Side-chain changes in a nanobody against a GNAT family acetyltransferase

Target, a GNAT family acetyltransferase from Pseudomonadota: MAIEIRAADEEDAGGISEVIVAALRTTNAKDYSQAVIEQVETSFSPSAVAVLIGKRMVFVALEGNTVIGTASLDGQVVRTVFVRPQSHGQGIGSLLMNTVEQTARRLGIETLSVPSSVTAELFYKRLGYSAVRETFHGEERTIVMERYLMSSDLA

Starting nanobody, numbered sequentially along the chain: EVQLVESGGGLVQAGGSLRLSCAASGFTISDLETTWYRQAPGKEREWVAAIDSDGSITYADSVKGRFTISRDNSKNTVYLQMNSLKPEDTAVYYCNVTDFRYGPFEIFYWGQGTQVTVSS

Backbone model:
Amino acid sequence: MAIEIRAADEEDAGGISEVIVAALRTTNAKDYSQAVIEQVETSFSPSAVAVLIGKRMVFVALEGNTVIGTASLDGQVVRTVFVRPQSHGQGIGSLLMNTVEQTARRLGIETLSVPSSVTAELFYKRLGYSAVRETFHGEERTIVMERYLMSSDLA
Amino acid sequence: EVQLVESGGGLVQAGGSLRLSCAASGFTISDLETTWYRQAPGKEREWVAAIDSDGSITYADSVKGRFTISRDNSKNTVYLQMNSLKPEDTAVYYCNVTDFRYGPFEIFYWGQGTQVTVSS
């Protein structure tokens, strides 16, 4: 089945919100307080996502007309990388990251940063990212990873 | 407990100035991104200015050159200096703080807003 990657528009806000909320529900929710869960759900409501689309460079992965993944570029920081749980294992995250990196290169960005979970660290390592520091919020560890983007010809 | 308290709003004549404050408690504001938004009656909430944790600043085109965002880490406060105010700047101004510390998730905290009214 063909997967399309493109820049998001405001019509995609609902689909993006659904992907993010689904990813939240597949995370071990007992590791977050209910207040944190509710705040994340509010932070990625369709209207809140529409605000982000106007502020960041947001991309969607589509299967037909269905949003199955998203990623964004916020300056030199990669944010909000999520894939529908039932679509995991199909390389959709890598396709999204390739688009983000290509966009960053066209913008002259030399280094990308990504705040990774422990679970996602291997995914970013396979894409050439290296851990540069860790931060803790309670017992949750965030691994800040970076990749230097070398200039290359567009092929 | 995380709190954001906006202040400094009020009534001002066109061409005048106001300085808005967003005072944070429960976290260190310089660790996070702060964005000022505004919402006029009957309009959607729109972003105005942002200051990132690394100090990078961006402005919406409608306010560039007139508004200045800044941060005072000793007071745990972000400011919005608004000069050359116009009637179309009339809105409730909201401070938003984005917490990136939950791995792949982001959390937004909002203040309650402060009213700015610009009369001719």
């Amino acid at each position: 089945m063909a997967i399309e990657i493109r820049a998001a528009d405001e019509e995609d806000a609902g689909g993006i919100s659904e992907v993010i909320v689904a990813a939240l529900r597949t995370t071990n929710a007992k590791d977050y307080s209910q207040a944190v869960i509710e705040q994340v759900e509010t932070s990625f409501s369709p209207s809140a996502v529409a605000v982000l689309i106007g502020k960041r460079m947001v991309f969607v992965a589509l299967e037909g007309n269905t949003v199955i993944g998203t990623a964004s570029l916020d300056g030199q920081v990669v944010r909000t990388v999520f894939v529908r749980p039932q679509s995991h294992g199909q390389g959709i995250g890598s396709l999204l990251m390739n688009t983000v990196e290509q966009t960053a290169r066209r913008l002259g960005i030399e280094t990308l940063s990504v705040p990774s979970s422990v679970t996602a660290e291997l995914f970013y390592k396979r894409l050439g990212y290296s851990a540069v520091r860790e931060t803790f919020h309670g017992e949750e560890r965030t691994i800040v990873m970076e990749r230097y983007l070398m200039s290359s010809d567009l092929a | 407990e995380v709190q954001l308290v906006e202040s400094g709003g009020g009534l001002v004549q066109a061409g005048g100035s106001l300085r808005l404050s967003c005072a944070a408690s429960g976290f260190t504001i310089s660790d996070l991104e702060t964005t000022w938004y505004r919402q006029a009656p009957g309009k959607e909430r729109e972003w105005v200015a942002a200051i990132d944790s690394d100090g990078s600043i961006t402005y919406a085109d409608s306010v560039k050159g007139r508004f200045t965002i800044s941060r005072d880490n000793s007071k745990n406060t972000v400011y919005l200096q608004m000069n050359s105010l116009k009637p179309e700047d009339t809105a409730v101004y909201y401070c938003n703080v984005t917490d990136f510390r939950y791995g792949p998730f982001e959390i937004f905290y909002w203040g309650q807003g402060t009213q700015v009214t610009v009369s001719s």

All structures and binding effects described here were computed, not measured.

1. Arg101Leu, in the nanobody's CDR3 loop, had a negative predicted effect against the starting design, which remained the reference. Arginine had rested against the target's His137, whereas the leucine variant could not be placed reliably. A short hydrocarbon may be a poor substitute for a long, polar side chain here.

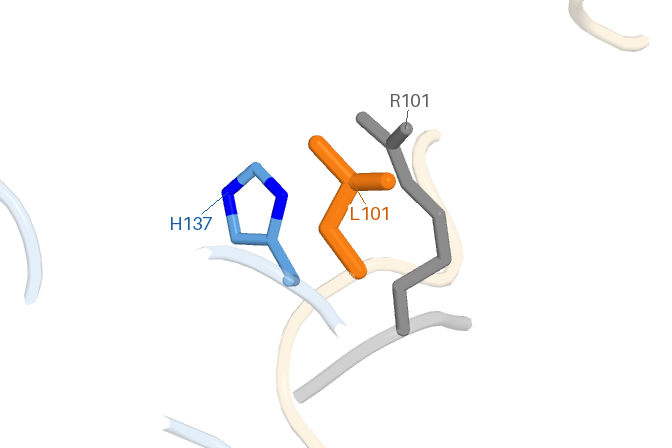
Arg101Leu beside target His137, with the old side chain gray, the new one orange and target residues blue. These views use one predicted model apiece and draw its polar contacts as dashes; the description keeps to bonds found in a majority of the models.

2. For Pro104Glu, also in CDR3, the predicted effect was neutral, and the change was not kept. Glutamate preserved proline's packing against the target's Phe82 and Ser117 and added hydrogen bonds to Asn28 and Ser117. The cost of partly burying a charge may have offset those bonds.

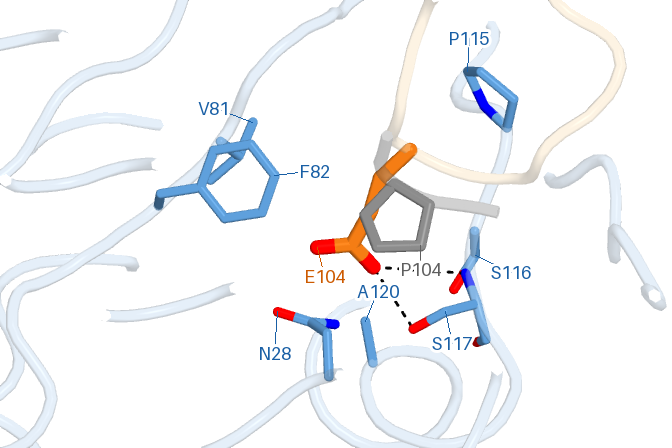
Pro104Glu with target Asn28, Phe82, Ser117 and neighbouring residues.

3. Phe105Tyr in CDR3 gave a positive predicted effect and became the reference. Phenylalanine had lain against the target's Leu24, Val40 and Phe82. Tyrosine kept these contacts, reached Asn28 and Tyr32, and hydrogen-bonded to Asn28. The site appeared to suit a ring with a polar tip, able to cover hydrophobic surface and meet an amide at its edge.

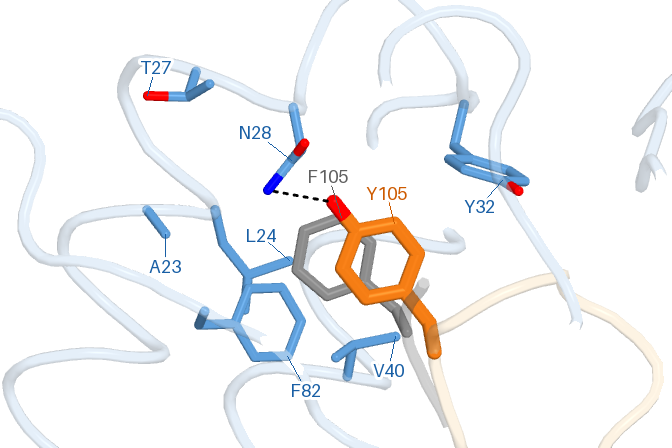
Phe105Tyr among target residues including Leu24, Asn28, Tyr32, Val40 and Phe82.

4. With Arg101Lys, the predicted effect was negative. In the new reference, arginine both touched and hydrogen-bonded to the target's His137; lysine kept only the packing. Positive charge alone therefore seemed insufficient, perhaps because lysine lacks the reach and flat, multiple-donor end of arginine.

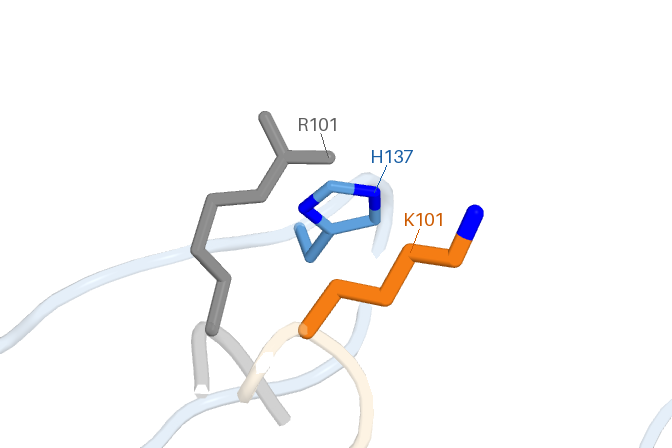
Arg101Lys next to target His137.

5. Tyr102Met and Glu106Phe were made together in CDR3, and the predicted effect was strongly negative. Tyr102 had contacted the target's Val36, His137 and Glu140, with a hydrogen bond to His137. Glu106 had lain against the target's Phe44, formed a salt bridge with Arg56 and hydrogen-bonded to Thr80. No dependable complex emerged. Both changes removed polar groups, and their shares of the loss could not be separated.

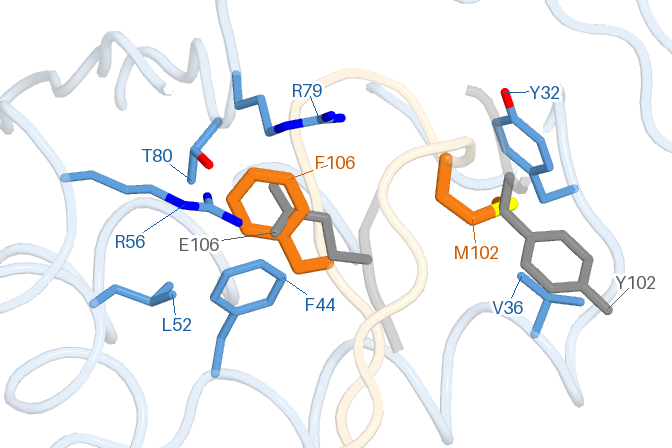
Tyr102Met and Glu106Phe laid onto the earlier design's pose, with target residues including Val36, Phe44, Arg56 and Thr80.

6. The predicted effect of Tyr105Glu was strongly negative. The tyrosine's contacts with the target's Leu24, Asn28, Tyr32, Val40 and Phe82 gave way to an uncertain binding arrangement. Glutamate can accept hydrogen bonds, but it probably covered this largely hydrophobic site poorly and was costly to strip of water.

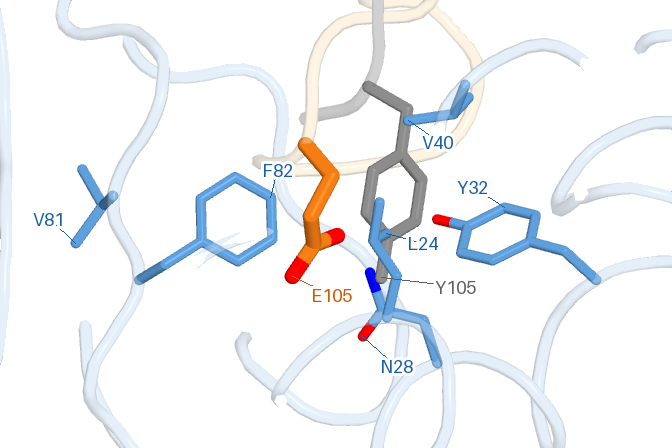
Tyr105Glu with target Leu24, Asn28, Tyr32, Val40, Val81 and Phe82.

7. Pro104Phe produced a strongly negative predicted effect. Proline had touched the target's Ser117 in the reference, and the variant had no reliable placement. Since flexible glutamate had been tolerated, the bulk of a rigid ring was a likelier cause than the loss of proline's backbone constraint.

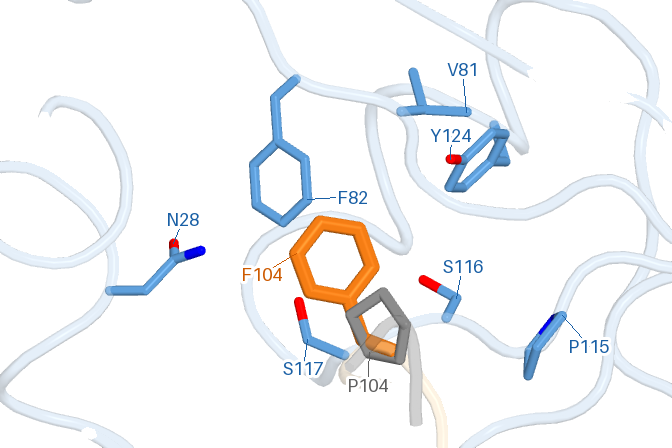
Pro104Phe near target Phe82, Pro115, Ser117 and surrounding residues.

8. When Glu33Ala in CDR1 was combined with Arg101Leu, the predicted effect was strongly negative. The changes removed the side chains that formed a salt bridge to the target's Lys55 and a hydrogen bond to its His137, and the modelled complex became unreliable. Leucine at 101 had already been unfavorable alone, so the result did not establish the value of Glu33.

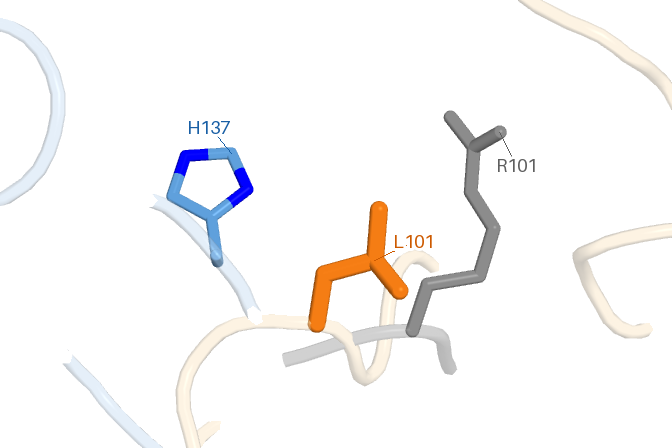
The Arg101Leu change of this variant, beside target His137.

9. Tyr102Arg had a negative predicted effect. Tyrosine had spanned the target's Val36, His137 and Glu140, while arginine yielded no trustworthy arrangement. Although it might in principle have paired with Glu140, the result suggested that an aromatic ring fitted better between the valine and histidine.

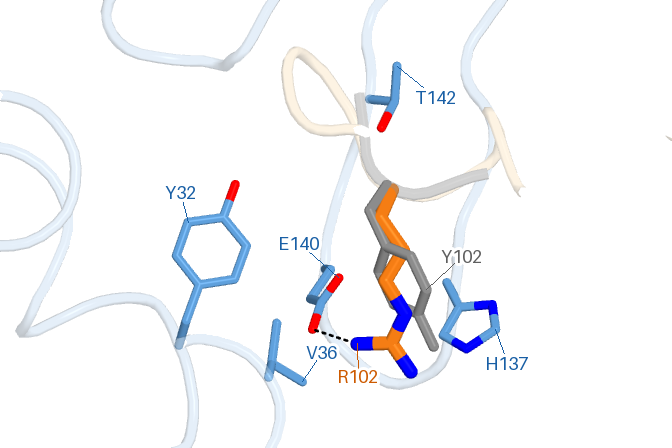
Tyr102Arg with target Tyr32, Val36, His137, Glu140 and Thr142.

10. For Tyr105Arg, the predicted effect was strongly negative. The ring's packing and its hydrogen bond to the target's Asn28 were replaced by no dependable contacts. With both charges now disfavored, the site around the target's Leu24, Val40 and Phe82 appeared to prefer a neutral aromatic group.

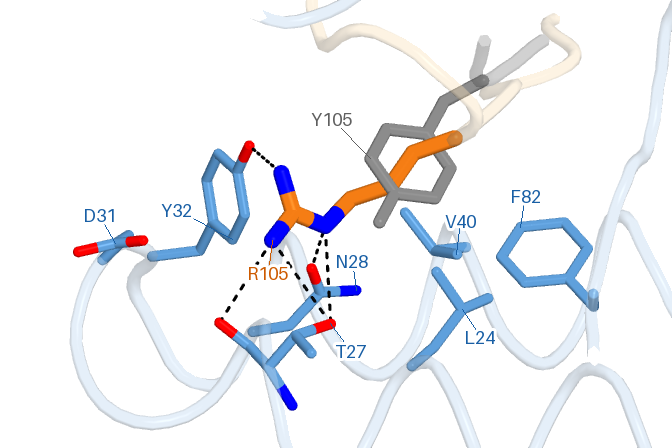
Tyr105Arg among target residues including Leu24, Asn28, Tyr32, Val40 and Phe82.

11. Tyr109Leu, at the end of CDR3, carried a strongly negative predicted effect. Tyrosine had only grazed the target's Gln39, yet the variant could not be positioned with confidence. So slight a contact did not explain the loss; the tyrosine may have supported the loop's own shape.

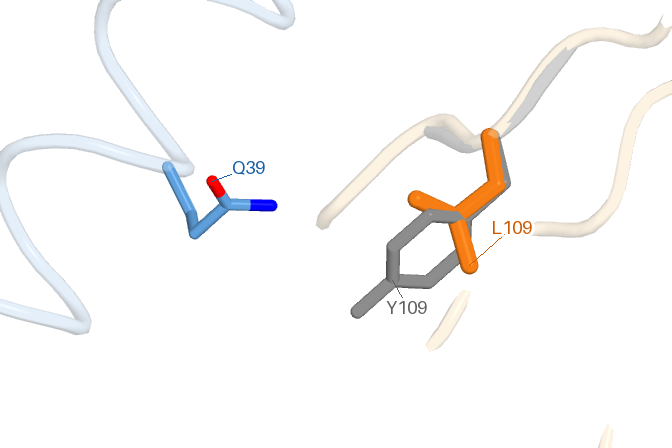
Tyr109Leu laid onto the earlier design's pose, near target Gln39.

12. Tyr102Ile together with Gly103Tyr gave a strongly negative predicted effect. The pair removed the ring that lay against the target's Val36 and His137 and enlarged a glycine whose backbone hydrogen-bonded to the target's Thr142. No convincing complex was obtained. Lost aromatic contact, crowding at the glycine, or both could have been responsible.

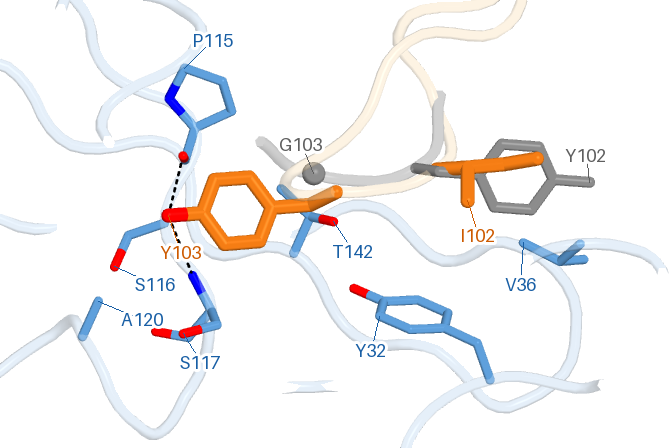
Gly103Tyr and Tyr102Ile with target residues including Tyr32, Val36, Ser117 and Thr142.

13. Arg101Leu was made alone again, now on the Tyr105 reference, and its predicted effect was strongly negative. Arginine's packing and hydrogen bond with the target's His137 gave way to an uncertain placement. This change was thus sufficient for a large loss like that of variant 8, leaving the contribution of Glu33 unresolved.

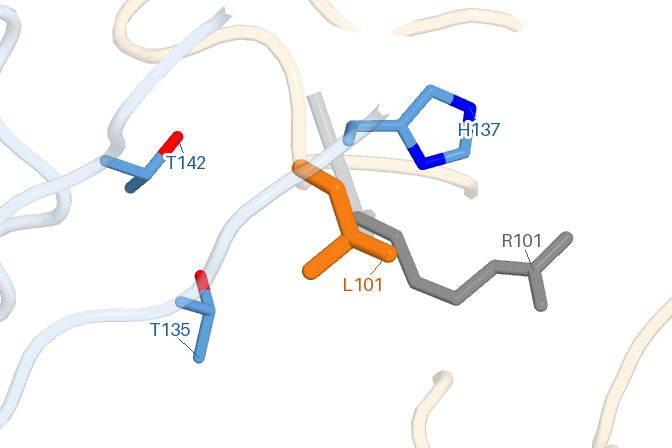
Arg101Leu with target Thr135, His137 and Thr142.

14. With Phe108His in CDR3, the predicted effect was strongly positive, and the variant became the reference. Histidine kept the backbone hydrogen bond and packing with the target's Ser43 but gave up phenylalanine's contacts with Phe44 and Leu52. Elsewhere, the nanobody's Tyr105 gained contact with the target's Ile20 and a hydrogen bond to the Leu24 backbone, while Arg101 lost its hydrogen bond to target His137. The local contacts did not explain the gain. The smaller, more polar ring may have let the loop settle, seating Tyr105 more deeply.

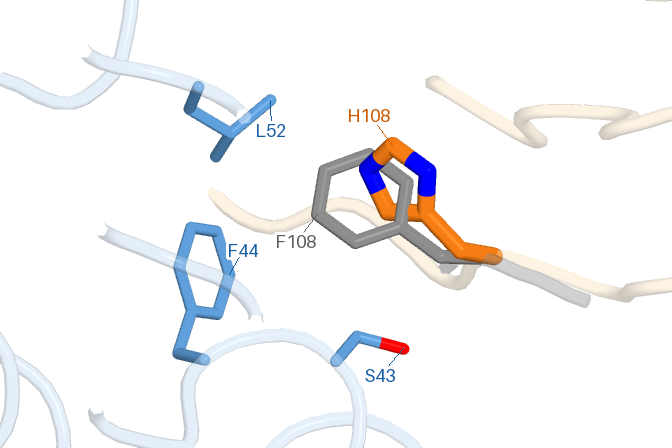
Phe108His beside target Ser43, Phe44 and Leu52.

15. Phe100Asp and Pro104Gln, both in CDR3, together had a positive predicted effect and were kept. Phenylalanine had merely packed against the target's Arg79; aspartate retained that contact and added a salt bridge. Glutamine preserved proline's contact with the target's Phe82 and hydrogen-bonded to Ser117, as glutamate had, but without a charge. The backbones of nanobody residues 101 and 102 gained hydrogen bonds to the target's Thr142, and Glu33 regained its salt bridge to target Lys55, while Arg101 no longer lay against His137. Both changes plausibly improved polar complementarity, but neither was tested alone.

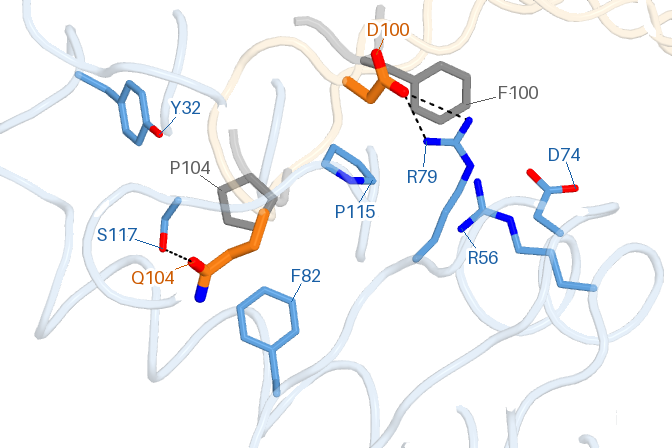
Pro104Gln and Phe100Asp with target residues including Arg79, Phe82 and Ser117.

Variant 15 was the best design overall, carrying Phe100Asp, Pro104Gln, Phe105Tyr and Phe108His. Its predicted binding was far better than that of the start, and its interface was modelled with confidence.

Final nanobody: EVQLVESGGGLVQAGGSLRLSCAASGFTISDLETTWYRQAPGKEREWVAAIDSDGSITYADSVKGRFTISRDNSKNTVYLQMNSLKPEDTAVYYCNVTDDRYGQYEIHYWGQGTQVTVSS

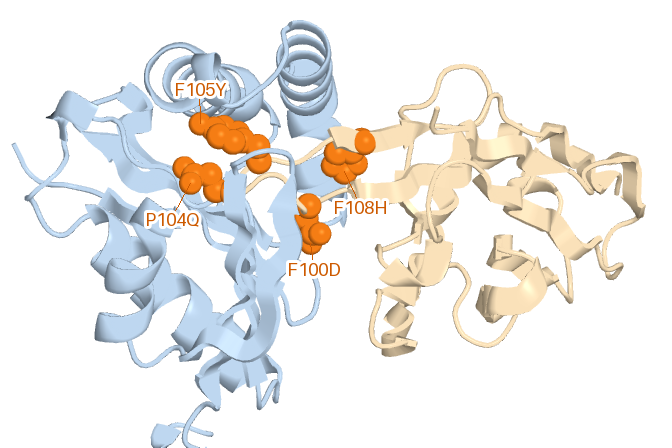
The whole final complex, with the target pale blue, the nanobody pale orange and the side chains that differ from the start as orange spheres.

For this target, the predictions favored an interface carried mainly by CDR3. Its anchor was tyrosine at 105, with the ring among the target's Ile20, Leu24, Tyr32, Val40 and Phe82 and hydrogen bonds to Asn28 and the Leu24 backbone. Histidine was preferred to phenylalanine at 108, beside target Ser43. Arginine at 101 and tyrosine at 102 outperformed their tested replacements and, with Gly103, ended up bonding through their backbones to target Thr142. Aspartate at 100, facing target Arg79, and glutamine at 104, facing target Ser117, were favored as a pair.

The final model also paired the nanobody's Glu106 and Glu33 with the target's Arg56 and Lys55, although neither was varied alone and Glu33 lay near the like-charged target Asp74. Ile107 and the framework's Tyr37 and Trp47 supplied untested packing. The predictions argued against a charge at 105, a bulky ring at 104, leucine or lysine at 101, arginine at 102, and leucine in place of the lightly contacting Tyr109.